# A helical minibinder against adenylate kinase

Target, adenylate kinase from Alphaproteobacteria: MNLILLGPPGCGKGTQATYIVEKYDYVQLSTGDMLREAIKNNTPTGKIVKNVLASGKLVDNELIIQIMKEKIEETATSPGRIFDGFPRTLAQAESLNALLSQNNLSINLLIELVVDQEELFERITKRASESDSVRDDDNADVLRKRLDVYNKETRPIIAFYEKDFFVNKIDGMQDISTVNKLIDKLIENNTKH

Starting binder, 63 residues: SKEKEQMYLHLLIIIDDNDKALEENFEIAKTAGGEERRMAQARIRGAERSMKSALEQILALEQ

The binder lays two helices across a site that mixes charged and nonpolar surfaces. Helix 1 covers target Leu58 and Thr31 and forms salt bridges with target Asp33, Arg36, Arg88 and Arg146. Helix 2 follows the target helix running from Val142 to Lys152.

All structures and outcomes here are computed predictions, untested by experiment. Each mutant is made from, and compared with, the best design so far, called the template.

## 1. D19Y + E62D

Predicted binding deteriorates sharply after D19Y + E62D. In the template, binder Asp19 pairs with target Arg146 and binder Glu62 with target Lys152. Tyrosine removes one charge and aspartate shortens the reach of the other, but the mutant cannot be placed reliably and the two effects are not separated.

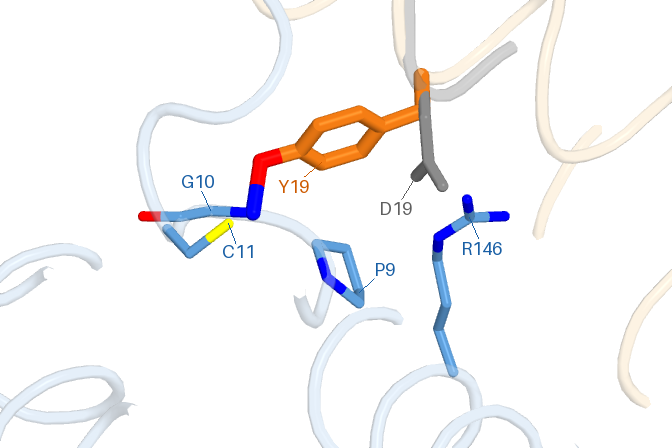
D19Y beside target Pro9, Gly10 and Arg146, with the old side chain gray, the new one orange and target residues blue. The close-ups each come from a single predicted structure, whose polar contacts are dashed; the text goes by what most predictions agree on, which may be fewer bonds.

## 2. D19M

According to the prediction, D19M binds far worse than the template. Methionine cannot replace the salt bridge to target Arg146, and no dependable complex emerges. This helix 1 position appears to suit a short acid better than a longer nonpolar chain.

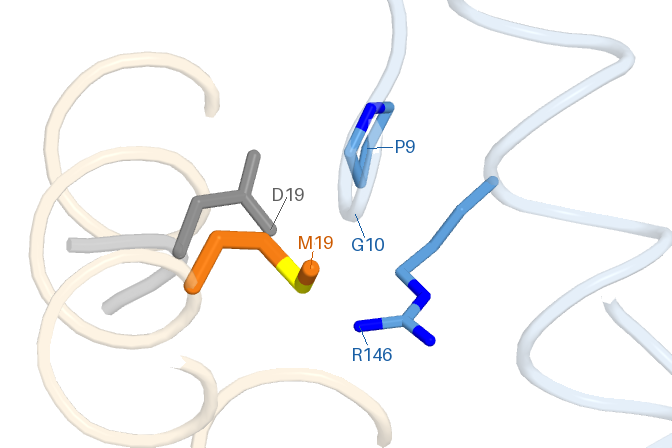
D19M with target Pro9, Gly10 and Arg146.

## 3. K20H

In the model, K20H performs on par with the template. The salt bridge to target Asp33 gives way to a hydrogen bond with target Asp84, and binder Glu23 gains one to the backbone of target Gly14. The exchange seems to balance, and the template is unchanged.

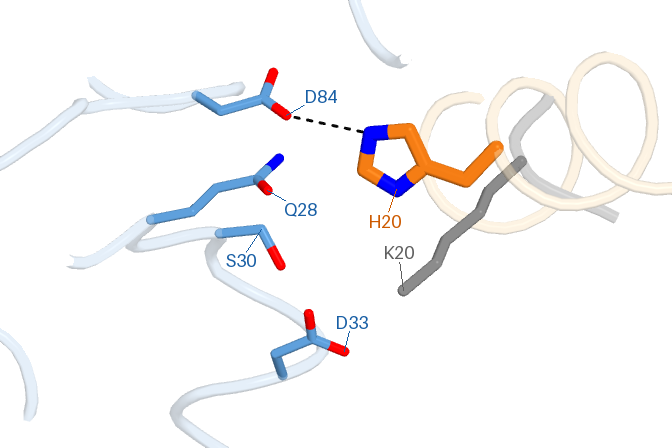
K20H with target Ser30, Asp33 and Asp84.

## 4. M7L + D19G

The computed affinity of M7L + D19G comes out behind the template's. Binder Met7 normally rests on target Leu58, but the mutant's placement is uncertain. Glycine forfeits the bridge to target Arg146 and favors helices poorly, a plausible cause, although M7L may contribute.

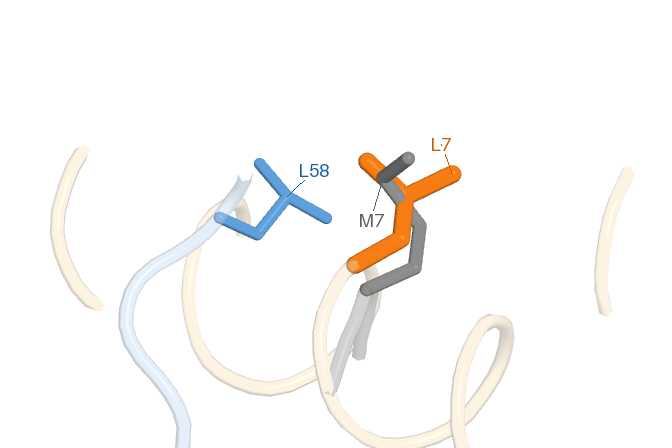
M7L with target Leu58.

## 5. E5Q + E23K

Modelled binding deteriorates after E5Q + E23K. Binder Glu5 only grazes target Thr89, as binder Glu23 does target Gly14 and Thr15, and the mutant has no reliable arrangement. Such faint contacts explain little, though added positive charge may be unwelcome in an arginine-rich site.

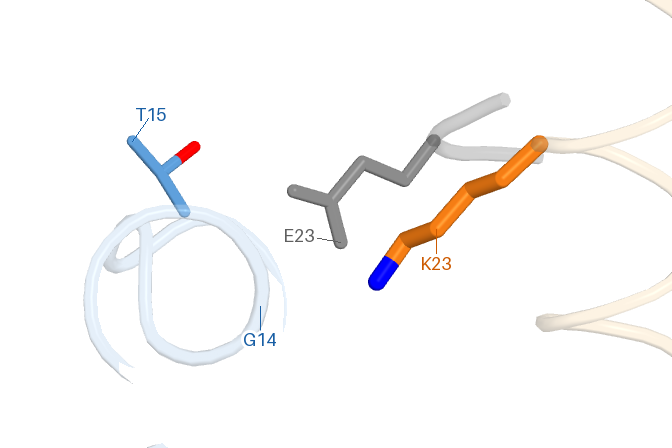
E23K with target Gly14 and Thr15.

## 6. H10M

H10M is predicted to bind much as the template does. Binder His10 lies against target Leu58, whereas methionine meets neighboring Val59. A hydrogen bond from binder Gln6 to the target backbone is lost and one from binder Glu23 appears, perhaps in compensation. The template keeps histidine.

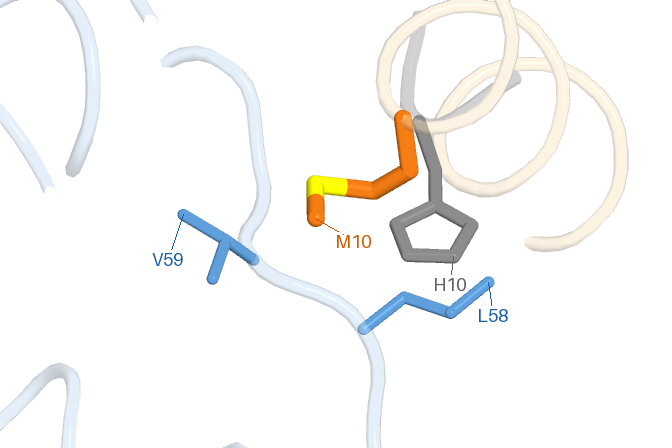
H10M with target Leu58 and Val59.

## 7. K2R

K2R performs level with the template in the prediction. Neither side chain holds a lasting contact with the target from the start of helix 1, and the charge is conserved. The mutation is not retained.

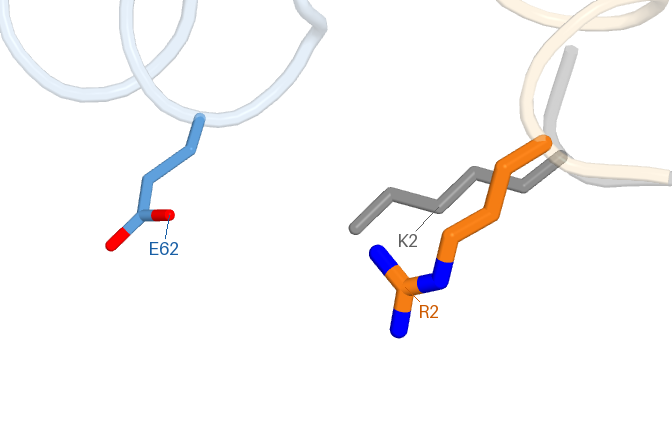
K2R with the target's Glu62.

## 8. I13K

The expected affinity of I13K falls far behind the template's. Binder Ile13 sits against target Thr31, and with lysine the binder finds no convincing position. A likely reason is the cost of confining a charge where a branched hydrocarbon fits, close to target Arg36.

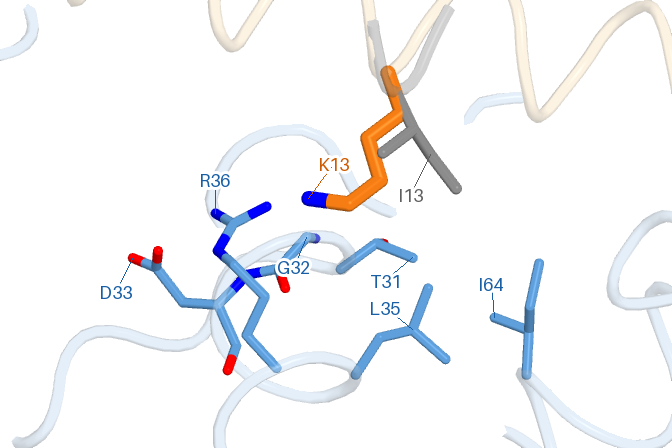
I13K laid onto the template's pose, with target Thr31, Leu35, Arg36 and Ile64.

## 9. M7V + D16S

Predicted binding weakens after M7V + D16S. In the template, binder Met7 touches target Leu58 and binder Asp16 bridges target Arg88 and Arg146; the mutant's contacts are unresolved. Serine may be a poor partner for those arginines, and valine is a weak helix former, so either mutation could be responsible.

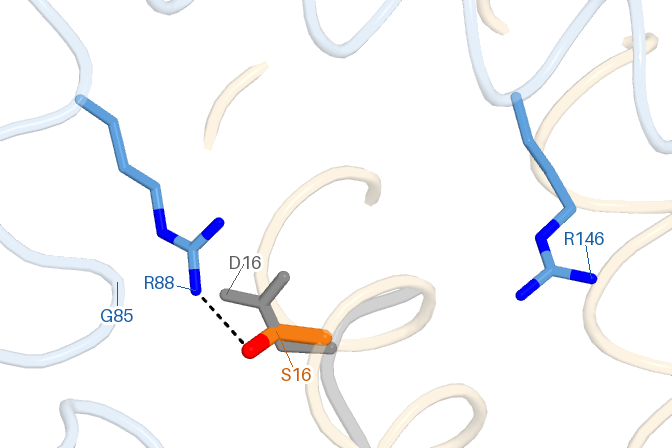
D16S with target Gly85, Arg88 and Arg146.

## 10. E48F

According to the prediction, E48F binds far better than the template. On helix 2, binder Glu48 merely brushes target Ser133, Val134 and Asn139, whereas phenylalanine settles against target Ile124, Asn139 and Val142. Covering this largely nonpolar patch with a ring, in place of a water-seeking carboxylate, probably accounts for the gain.

Helix 1 adjusts too: binder Phe26 trades target Ala128 and Ser131 for Ile124, binder Asp19 reaches target Pro9, and binder Glu23 hydrogen-bonds to the backbone of target Gly14. The mutant becomes the template.

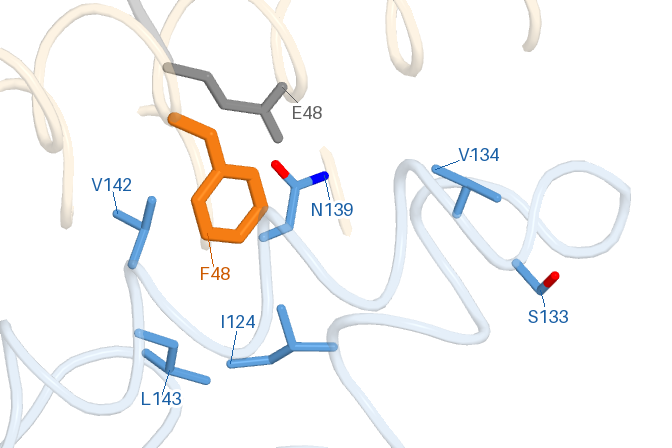
E48F with target Ile124, Asn139, Val142 and Leu143.

## 11. D16E

In the model, D16E performs on par with the new template. The longer acid keeps the salt bridge to target Arg88 but approaches the like charge of target Asp84. The binder shifts, and its Glu23 leaves the target's glycine-rich loop around Gly14 to pair with target Arg127. Gains and losses apparently cancel, and aspartate stays.

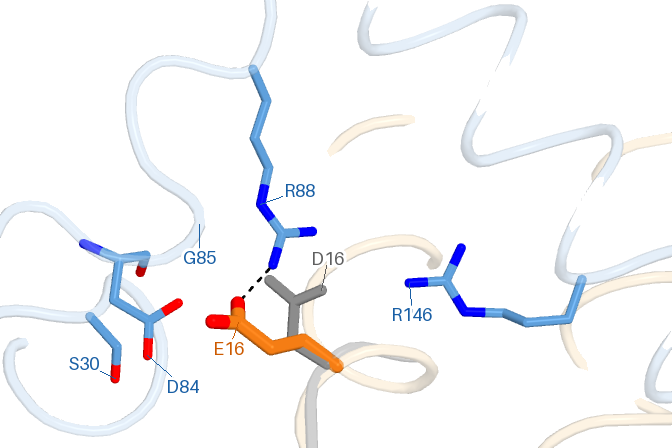
D16E with target Asp84, Arg88 and Arg146.

## 12. I15Y

The computed affinity of I15Y comes out far behind the template's. Tyrosine leans on target Arg146 as isoleucine does, but the binder moves. Its Asp19 loses target Pro9 and its Glu23 exchanges target Gly12 and Gly14 for Arg127, while its Phe26 regains target Ala128 and Ser131. The ring may be too bulky here, though the contacts alone do not explain so large a loss.

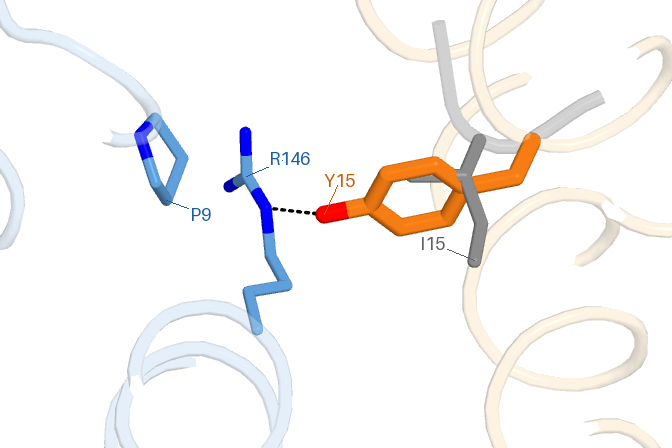
I15Y with target Pro9 and Arg146.

## 13. I15L + L59Y

Predicted binding improves after I15L + L59Y. Binder Leu15 preserves the contact with target Arg146. On helix 2, where Leu59 has no steady partner, binder Tyr59 lies against target Lys145, whose methylene groups suit an aromatic face. Further contacts form along that helix, from binder Gln41, Phe48 and Leu55 to target Ser131, Ala128 and Val142, respectively. Neither mutation is tested alone, so the credit belongs to the pair, and both enter the template.

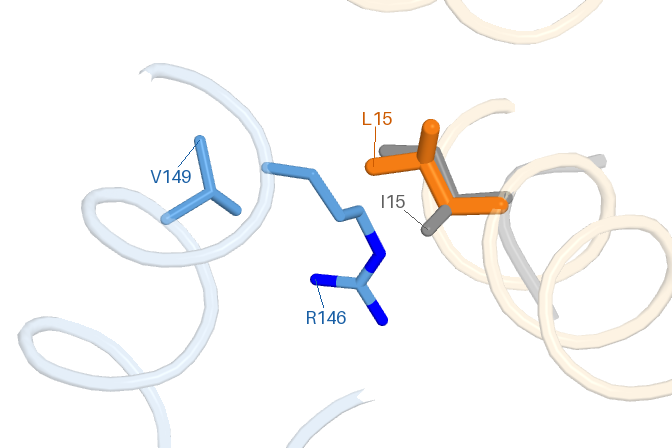
I15L with target Arg146 and Val149.

## 14. D16N

D16N is predicted to bind about as well as the template. Binder Asp16 forms salt bridges with target Arg88 and Arg146, while asparagine rests against Arg88 and hydrogen-bonds to it. A polar group that reaches this arginine therefore seems sufficient, even without a charge. The template keeps aspartate.

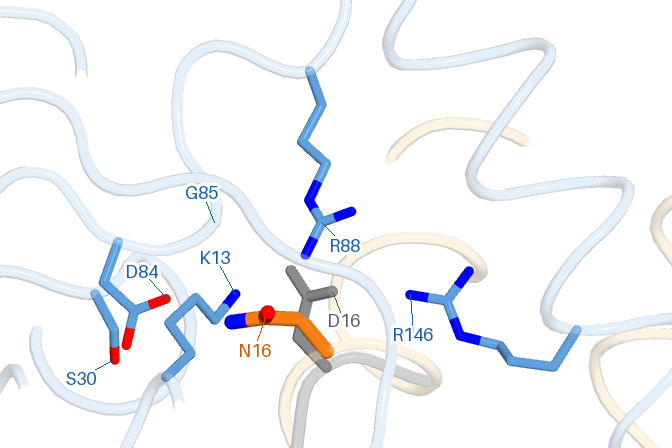
D16N with target Asp84, Arg88 and Arg146.

## 15. E23L

In the prediction, E23L outperforms the template. Binder Glu23 touches target Gly12 and hydrogen-bonds to target Gly14 and Thr15; leucine gives these up for a contact with target Gly10. Binder Glu27 gains a salt bridge to target Arg127, binder Gln41 a hydrogen bond to the backbone of target Ser131, and binder Asp19 closer packing with target Arg146.

The glutamate's hydrogen bonds may scarcely repay the cost of stripping away its water, and leucine may also let neighboring residues seat better. The mutation is carried forward.

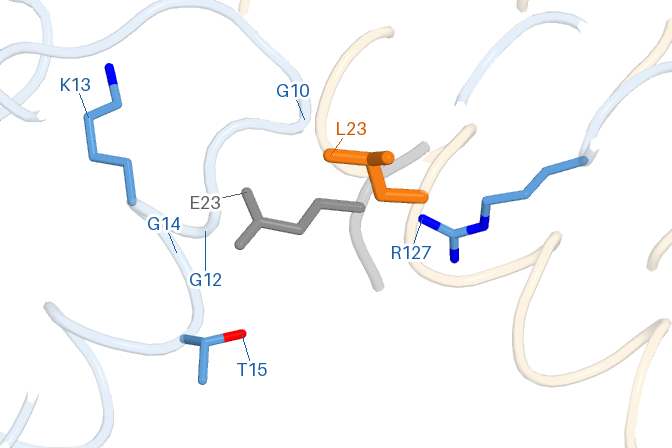
E23L with target Gly10, Gly12, Gly14, Thr15 and Arg127.

## 16. M7Q

The expected affinity of M7Q comes out even with the template's. Glutamine, similar in length to methionine, also rests on target Leu58, suggesting that this contact tolerates a polar tip. Methionine is retained.

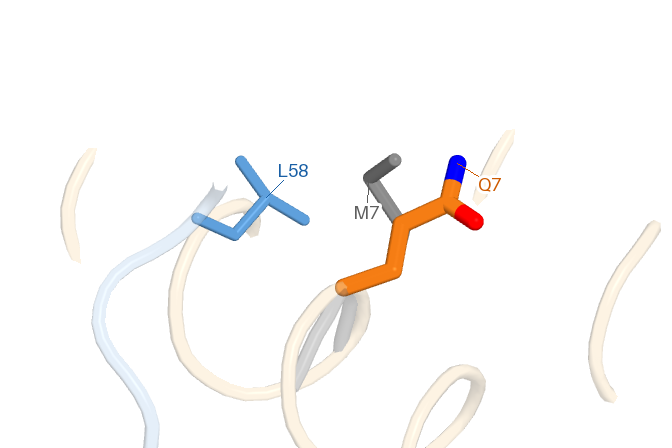
M7Q with target Leu58.

## The resulting design and what the site favors

The best design carries I15L + E23L + E48F + L59Y. Its interface is modelled with confidence, and it is predicted to bind far better than the starting binder.

Final sequence: SKEKEQMYLHLLIILDDNDKALLENFEIAKTAGGEERRMAQARIRGAFRSMKSALEQIYALEQ

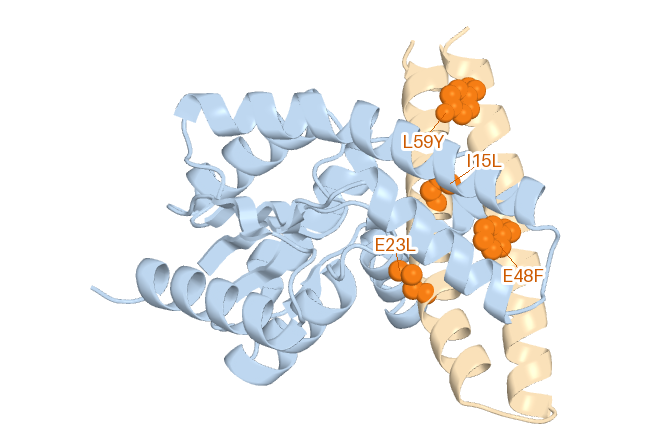
The final complex, with the target pale blue, the binder pale orange and side chains that differ from the start as orange spheres.

On binder helix 1, the predictions favor polar groups facing the target's arginines: aspartate at position 19 for Arg146, and an acid or asparagine at 16 for Arg88. Around them they favor aliphatic side chains, with isoleucine at 13 against target Thr31, leucine or isoleucine at 15 against target Arg146, and leucine at 23 beside target Gly10.

On helix 2, they favor phenylalanine at position 48, which in the final complex covers target Ala128, Asn139, Val142 and Leu143. Binder Met51, Leu55 and Ile58 continue this nonpolar face. Binder Tyr59, favored together with Leu15, meets target Lys145 and hydrogen-bonds to target Asp148.

Binder positions 2, 7, 10 and 20 tolerate the single mutations tried. The predictions most clearly disfavor methionine at 19, lysine at 13 and tyrosine at 15. Tyrosine or glycine at 19, serine at 16 and lysine at 23 also warrant caution, although each appears only alongside a second mutation.